The surface this nanobody covers on its target, a SnoaL-like domain-containing protein from Streptosporangiales, combines phenylalanine-rich helical and strand segments with loops bearing both aliphatic and charged side chains. Every structure and effect described here is computed rather than measured.

Target sequence: MKEHMMSREVAKEPRDLSRLFFERVNAGDVGGVVELFEPDAVSRFPDGTLAVGHDQLRAAFEELVASGVEFSAVDDRPSLVNGDLAMTSRHLPIGDVPVEVARRQADGSWRWVLDWANVLTS

Starting nanobody: QVQLVESGGGLVQPGGSLRLSCVDSRSLSSMSIMNWYRQAPGKERELVAALISDDNTKYADSVKGRFTISRDNAKNTVYLQMRDLKPEDTAVYYCNLYVFGRPVKDPWGQGTQVTVSS

Backbone model:
Amino acid sequence: MKEHMMSREVAKEPRDLSRLFFERVNAGDVGGVVELFEPDAVSRFPDGTLAVGHDQLRAAFEELVASGVEFSAVDDRPSLVNGDLAMTSRHLPIGDVPVEVARRQADGSWRWVLDWANVLTS
Amino acid sequence: QVQLVESGGGLVQPGGSLRLSCVDSRSLSSMSIMNWYRQAPGKERELVAALISDDNTKYADSVKGRFTISRDNAKNTVYLQMRDLKPEDTAVYYCNLYVFGRPVKDPWGQGTQVTVSS
């Protein structure tokens, strides 16, 4: 029995993005992780550096996968949705709030456009 | 697999000091937030300190002013300097890691025991 290596689930709802991110990083699927982001998406890392666009995001996710980091279960919170935009967040035990913004694509799936890992900085 | 190794615990009198170390075998500092938790007997793990970045640290109210978290990137090591230790600080101390705002898969190691007793 051969797995369908080329088939990838799309995010049908904004909260699917976090689950797919977890699954794809744990599987070492850098390309699949990058596909969760729009080509021009921006991620802000905890130290304030930015990854802008797929090339820089891919480089960061290659480093992440190479490190062997795995993620635990998805910590879903209800999305705040208006039209083609959604905001998701979680409250970390450390008292910080990462925030992501996703956008509905032409095919109805969702991708991240902004990712801010530590909004409540000192 | 993530490998975080804690050390530096021990037995100390009230008012004493200890410095805990957490060694991380990888270099993810721009993407990561390093944390210290503790677990006293019969209690749940609780957050003690977080190093969000070199300029951004957070502390539990119970340890503010007494504990300091810091990092040496050349050694891939995060420290928890504990001063003015109290009996209620007695616990097993664990380090932990968040990446992209998510906890890594929980391989809580053995931790390091801190005992504060007369």
């Amino acid at each position: 029995m051969k797995e369908h290596m080329m088939s990838r689930e799309v995010a049908k709802e904004p909260r699917d993005l976090s689950r797919l991110f977890f699954e794809r990083v744990n599987a070492g699927d850098v390309g699949g992780v990058v596909e969760l982001f729009e080509p021009d998406a921006v991620s802000r890392f905890p130290d304030g550096t930015l990854a802008v666009g797929h090339d820089q995001l891919r480089a960061a996710f290659e480093e992440l996968v190479a490190s062997g980091v795995e993620f635990s279960a998805v910590d879903d919170r209800p999305s705040l949705v208006n039209g083609d935009l959604a905001m998701t967040s979680r409250h970390l035990p450390i008292g910080d709030v990462p925030v992501e913004v996703a956008r509905r694509q032409a095919d109805g799936s969702w991708r991240w456009v902004l990712d801010w890992a530590n909004v409540l900085t000192s | 697999q993530v490998q975080l190794v804690e050390s530096g615990g021990g037995l100390v009198q009230p008012g004493g000091s200890l410095r805990l170390s957490c060694v991380d075998s990888r270099s993810l500092s721009s993407m990561s937030i390093m944390n210290w938790y503790r677990q006293a007997p019969g209690k749940e793990r609780e957050l003690v300190a977080a190093l969000i970045s070199d300029d951004n640290t957070k502390y539990a109210d119970s340890v503010k002013g007494r504990f300091t978290i810091s990092r040496d990137n050349a050694k891939n090591t995060v420290y928890l300097q504990m001063r003015d230790l109290k009996p209620e600080d007695t616990a097993v101390y664990y380090c932990n890691l968040y990446v992209f705002g998510r906890p890594v898969k929980d391989p809580w190691g053995q931790g390091t025991q801190v005992t504060v007793s007369s």

Residues are numbered sequentially along each chain, without an antibody scheme. Initially, the binder's CDR3 loop sets Phe100 against target Phe21, Phe45 and Phe61, and pairs Lys105 with target Glu70. CDR1 covers the region around target Leu64, while CDR2 meets target Pro46 and Asp47. Each mutant is compared with the reference, the best design so far, and its substitutions carry forward only if it becomes the new reference.

The Tyr98→Phe, Val104→Lys mutant ranks far worse. In the reference, Tyr98 only grazes target Pro93, and Val104 rests on target Val69. A charge beside that nonpolar residue may be costly, but the mutant cannot be placed reliably, so the cause remains uncertain.

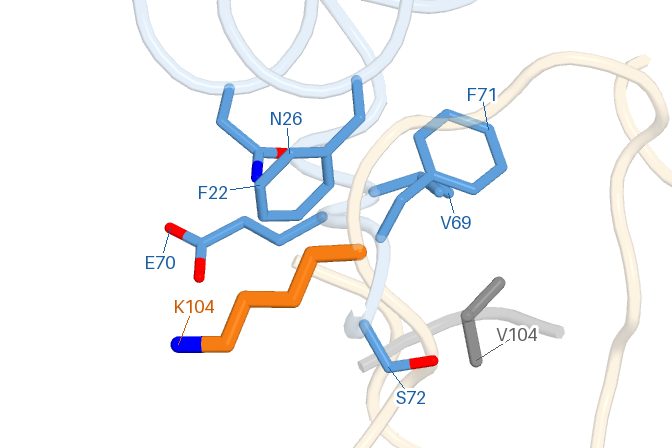
Val104→Lys overlaid on the reference pose, with the old side chain gray, the new one orange, and target residues including Val69 and Phe71 blue. The close-ups each come from a single predicted structure, whose polar contacts are dashed; the text counts only contacts that most of the models share.

Ser30→Pro with Ile52→Val leaves the ranking about level, and the reference stands. Position 30 stays at the fringe of the interface. In CDR2, the shorter valine trades target Pro46 for Asn118, apparently with little net consequence.

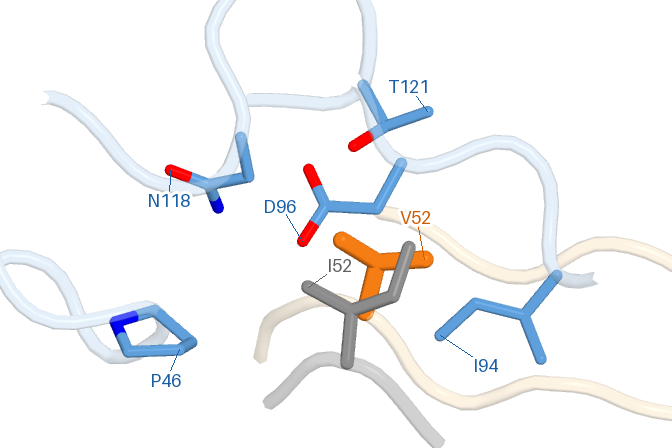
Ile52→Val near target Pro46 and Asn118.

Leu28→Ile with Arg102→Met is computed to be roughly neutral and is not kept. Methionine gives up arginine's hydrogen bond to target Ser18 but lies against Phe22, Phe71 and Arg90, while position 28 exchanges target Leu64 for Glu63. New nonpolar packing may offset the lost bond.

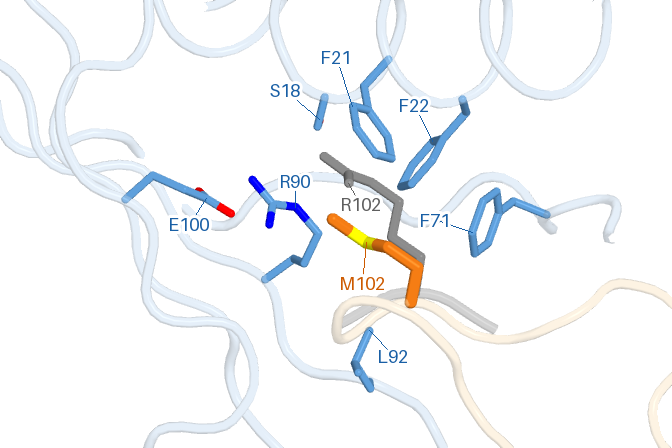
Arg102→Met among target Ser18, Phe22, Phe71 and Arg90.

With Tyr98→Gly and Gly101→Ser, the nanobody is far less likely to bind, by the model. Both original residues only brush the target, near Pro93 and Leu92 respectively, and no dependable complex emerges for the mutant. Relocating a glycine may disturb the shape of CDR3.

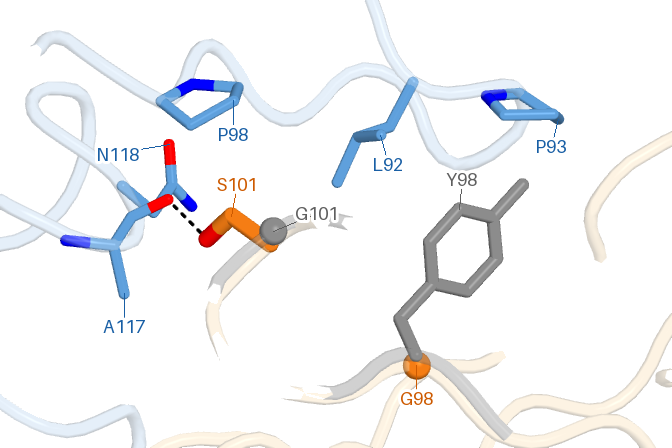
Tyr98→Gly and Gly101→Ser with target Leu92 and Pro93.

Ile33→Val with Arg102→Tyr ranks worse. Tyrosine leaves target Ser18, meets Phe22 and Phe71, and hydrogen-bonds to Arg90. However, the smaller Val33 no longer reaches target Ile94, and binder Leu28 slips off target Leu64 and Ser67. These losses could outweigh whatever the ring supplies.

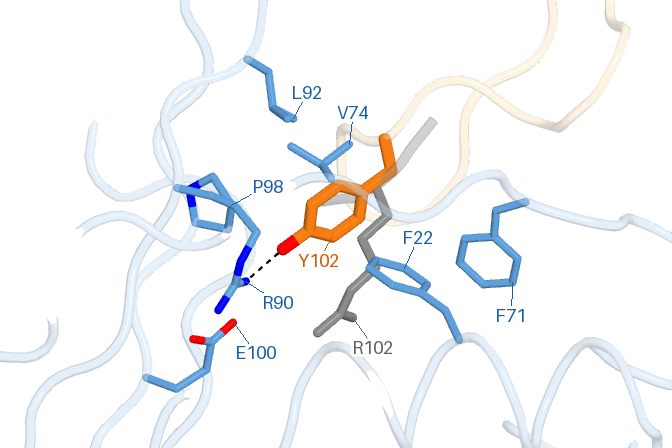
Arg102→Tyr beside target Phe22, Phe71 and Arg90.

Arg102→Phe with Pro103→Ile ranks better and becomes the reference. Phe102 joins target Phe21, Phe22 and Phe71, an aromatic cluster suited to a nonpolar ring. Ile103 touches target Val74 and Pro93 and forms a backbone hydrogen bond with Ser72. Either substitution, or both, could account for the gain.

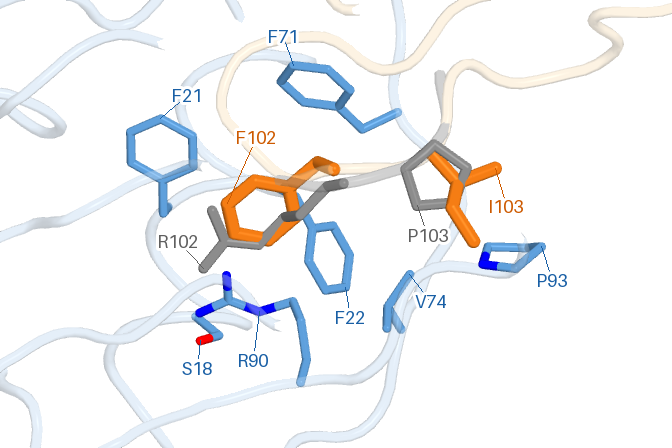
Arg102→Phe and Pro103→Ile with target Phe21, Phe22, Phe71 and Ser72.

Combining Phe100→Trp and Phe102→Gln is computed to be unfavorable. Tryptophan reaches target Trp112 and Asp115 but abandons Phe45, while glutamine loses target Ser18, Phe21 and Arg90. The backbone bond to target Ser72 also disappears. The bulkier ring may displace the loop, and an amide probably fits the aromatic cluster poorly.

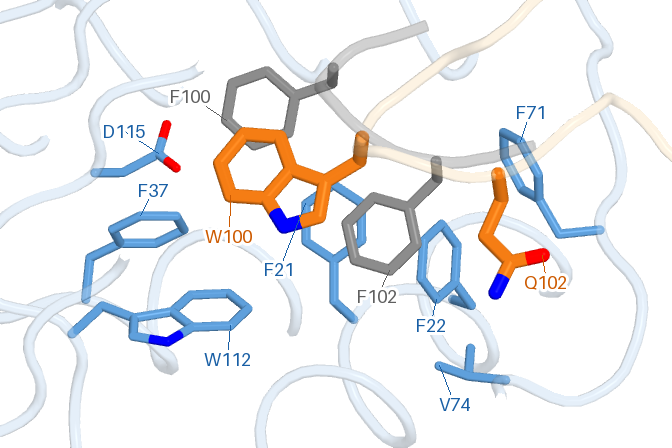
Phe100→Trp and Phe102→Gln with target Phe21, Phe22, Phe71 and Trp112.

Ser29→Thr and Ser30→Asn make binding more likely, by the model, and both carry forward. Neither serine engages the target appreciably. Thr29 now touches target Glu63, and the longer Asn30 lies against target Asp47 and hydrogen-bonds to Thr49. Greater reach toward this polar edge plausibly helps, even as binder Leu28 loses its contacts.

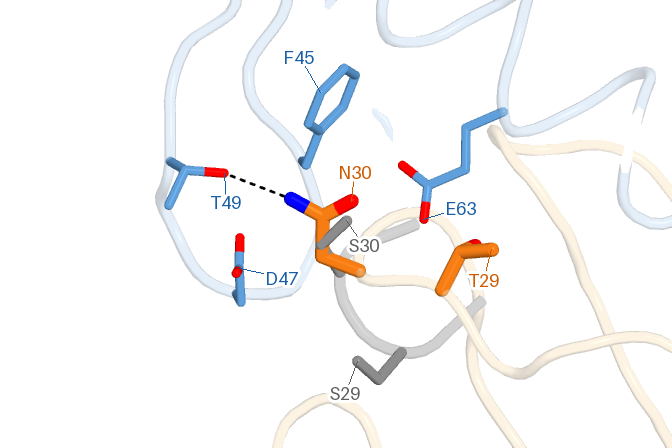
Ser29→Thr and Ser30→Asn near target Asp47, Thr49 and Glu63.

The Asn35→Asp, Phe102→Leu mutant ranks worse. Leucine remains among the target's phenylalanines but loses its Ser18, Val74 and Arg90. Asp35 presses on target Ile94, which asparagine only skims. The missing ring and a charge beside a hydrophobic side chain are both plausible costs.

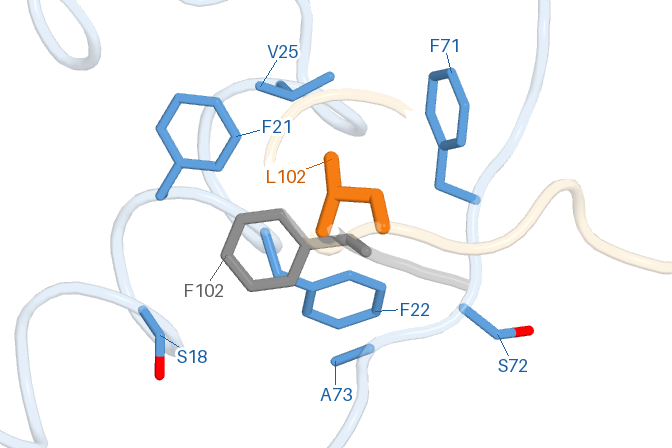
Phe102→Leu among target Phe21, Phe22, Val25 and Phe71.

Tyr98→Asp with Phe100→Leu is computed to be favorable, giving a new reference. Asp98 surrenders most of tyrosine's contact with target Leu92, Pro93 and Ile94. Leu100 covers less than phenylalanine, but retains target Phe21 and Phe45, and its backbone hydrogen-bonds to target Arg90. Binder Phe102 also meets target Phe22, suggesting that smaller side chains let the loop settle better.

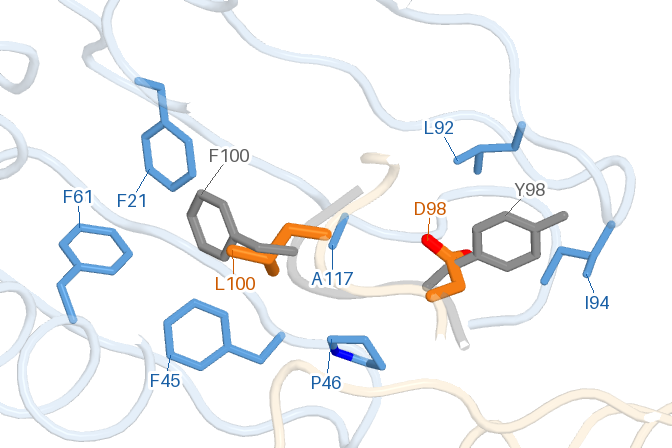
Tyr98→Asp and Phe100→Leu with target Phe21, Phe45 and Ile94.

By the model, Leu100→Met with Ile103→Arg is less likely to bind. Methionine keeps target Phe45 but loses Phe21, and the backbone bonds from binder positions 100 and 101 to target Arg90 vanish. Arg103 preserves the bond to target Ser72 while exchanging Val74 for Pro93. A loosened loop tip is one reasonable reading.

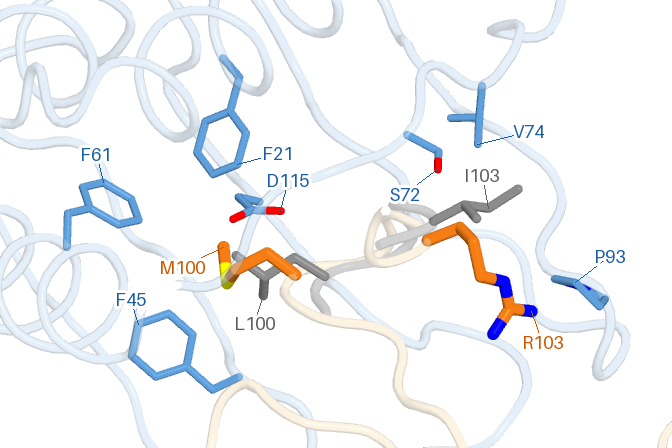
Leu100→Met and Ile103→Arg with target Phe21, Phe45 and Ser72.

Ser53→Val with Ile103→Val ranks worse. Position 53 still meets target Asp47, and Val103 keeps target Ser72 and Val74 while adding Pro93. Binder Arg26 leaves target Val69, but the contacts explain little. A carboxylate may prefer serine to a branched neighbor.

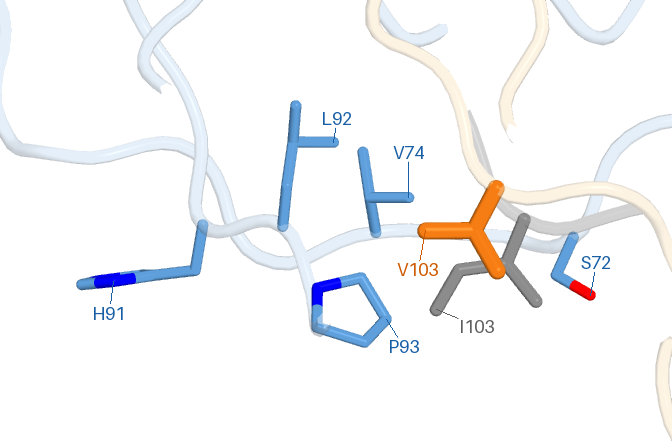
Ile103→Val beside target Ser72, Val74 and Pro93.

Together, Ile52→Ser and Phe102→Leu are computed to be strongly unfavorable. Serine loses isoleucine's hold on target Pro46 and Thr121, and binder Asn56 loses its bond to the Thr121 backbone. Leucine gives up target Ser18, Phe22 and Arg90. Weakening two patches at once may explain the large drop.

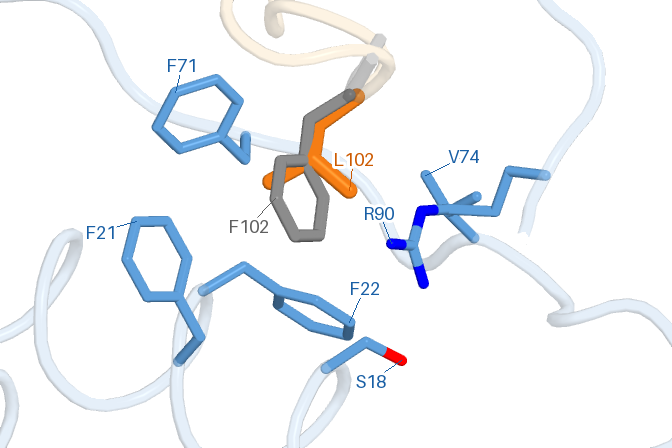
Phe102→Leu with target Phe21, Phe22, Phe71 and Arg90.

The mutant carrying Arg26→Gln and Ser53→Thr ranks worse. Glutamine hydrogen-bonds to the backbone of target Ser67 but forfeits arginine's packing along Gly68 and Val69. Thr53 stays against target Asp47. Other contacts are gained, so the cause is unclear, though shorter reach at 26 or branching at 53 could contribute.

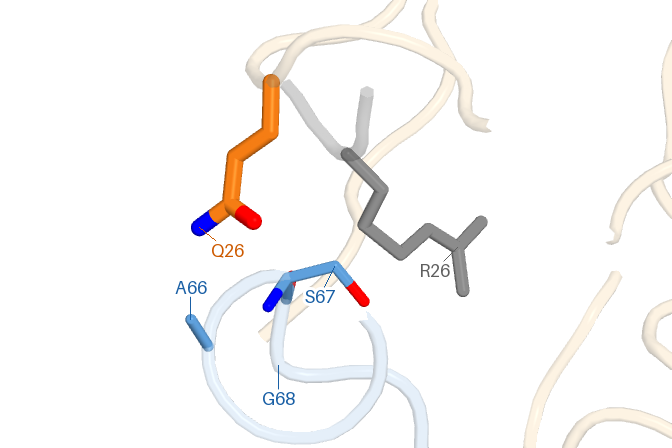
Arg26→Gln near target Ser67 and Gly68, with the reference binder overlaid on the mutant pose.

Leu28→Phe with Ile103→Lys ranks better and becomes the reference. Neither residue at 28 makes lasting contact with the target. Lys103 keeps the backbone bond to target Ser72 but sheds isoleucine's packing on Ser72 and Val74, which therefore seems dispensable. The contacts do not account for the improvement.

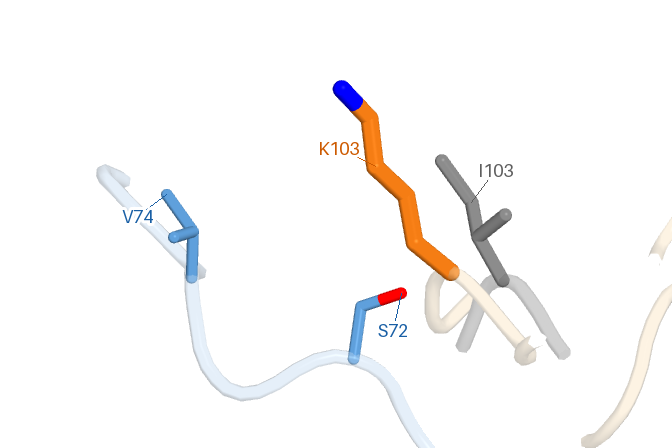
Ile103→Lys beside target Ser72 and Val74.

Arg26→Phe and Val99→Leu make binding far less likely, by the model. Position 26 moves from target Gly68 and Val69 to Ser67, and binder Ser27 loses its backbone bond to that serine. Leu99 retains target Val69 and Phe71 and adds Leu64, yet binder Lys58 loses its bond to target Ile94. The altered shapes may shift the whole binder.

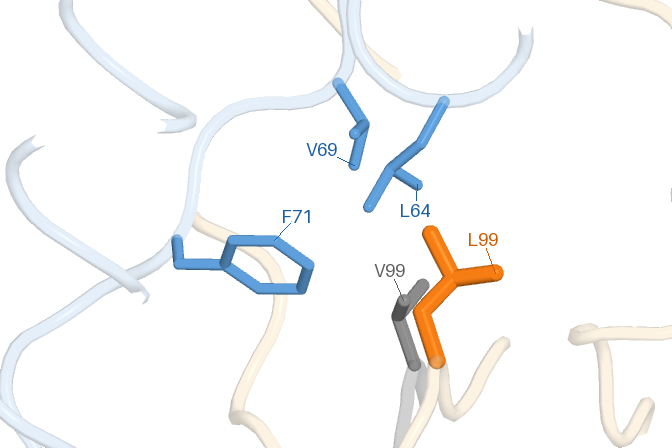
Val99→Leu among target Leu64, Val69 and Phe71.

The best design overall is thus the Leu28→Phe, Ile103→Lys mutant, which also inherits Thr29, Asn30, Asp98, Leu100 and Phe102. It ranks far better than the start, and its interface is predicted with confidence.

Final nanobody: QVQLVESGGGLVQPGGSLRLSCVDSRSFTNMSIMNWYRQAPGKERELVAALISDDNTKYADSVKGRFTISRDNAKNTVYLQMRDLKPEDTAVYYCNLDVLGFKVKDPWGQGTQVTVSS

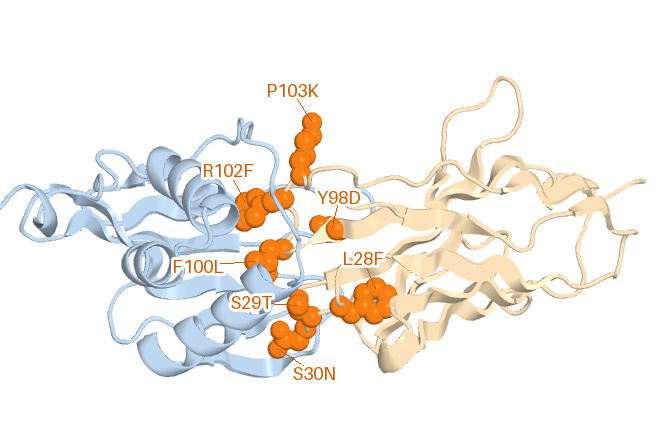
The final complex, with the target pale blue, the binder pale orange, and side chains that differ from the start as orange spheres.

Because substitutions come in pairs, preferences at single positions remain inferences. The predictions favor a hydrophobic CDR3 tip, with Phe102 against target Phe21, Phe22 and Phe71, and a compact Leu100 against target Phe21 and Phe45. Binder Val99 and Val104 cover target Val69 and Phe71. The binder's backbone supplies hydrogen bonds from positions 100 and 101 to target Arg90, from 103 to target Ser72, and from Lys105 to target Glu70, which is also its salt-bridge partner. Aspartate at 98 and lysine at 103 are accommodated with little packing.

Around this center, the favored designs keep a long Arg26 along target Gly68 and Val69, aliphatic Ile33 and Ile52 on target Pro46, and small polar Asn30 and Ser53 beside target Asp47. The predictions disfavor pairs that bring leucine or glutamine to 102, tryptophan or methionine to 100, lysine to 104, serine to 52 or branching to 53, as well as those that replace Arg26 or Gly101. Added contact alone is a poor guide on this surface, particularly when it comes at the expense of backbone hydrogen bonds.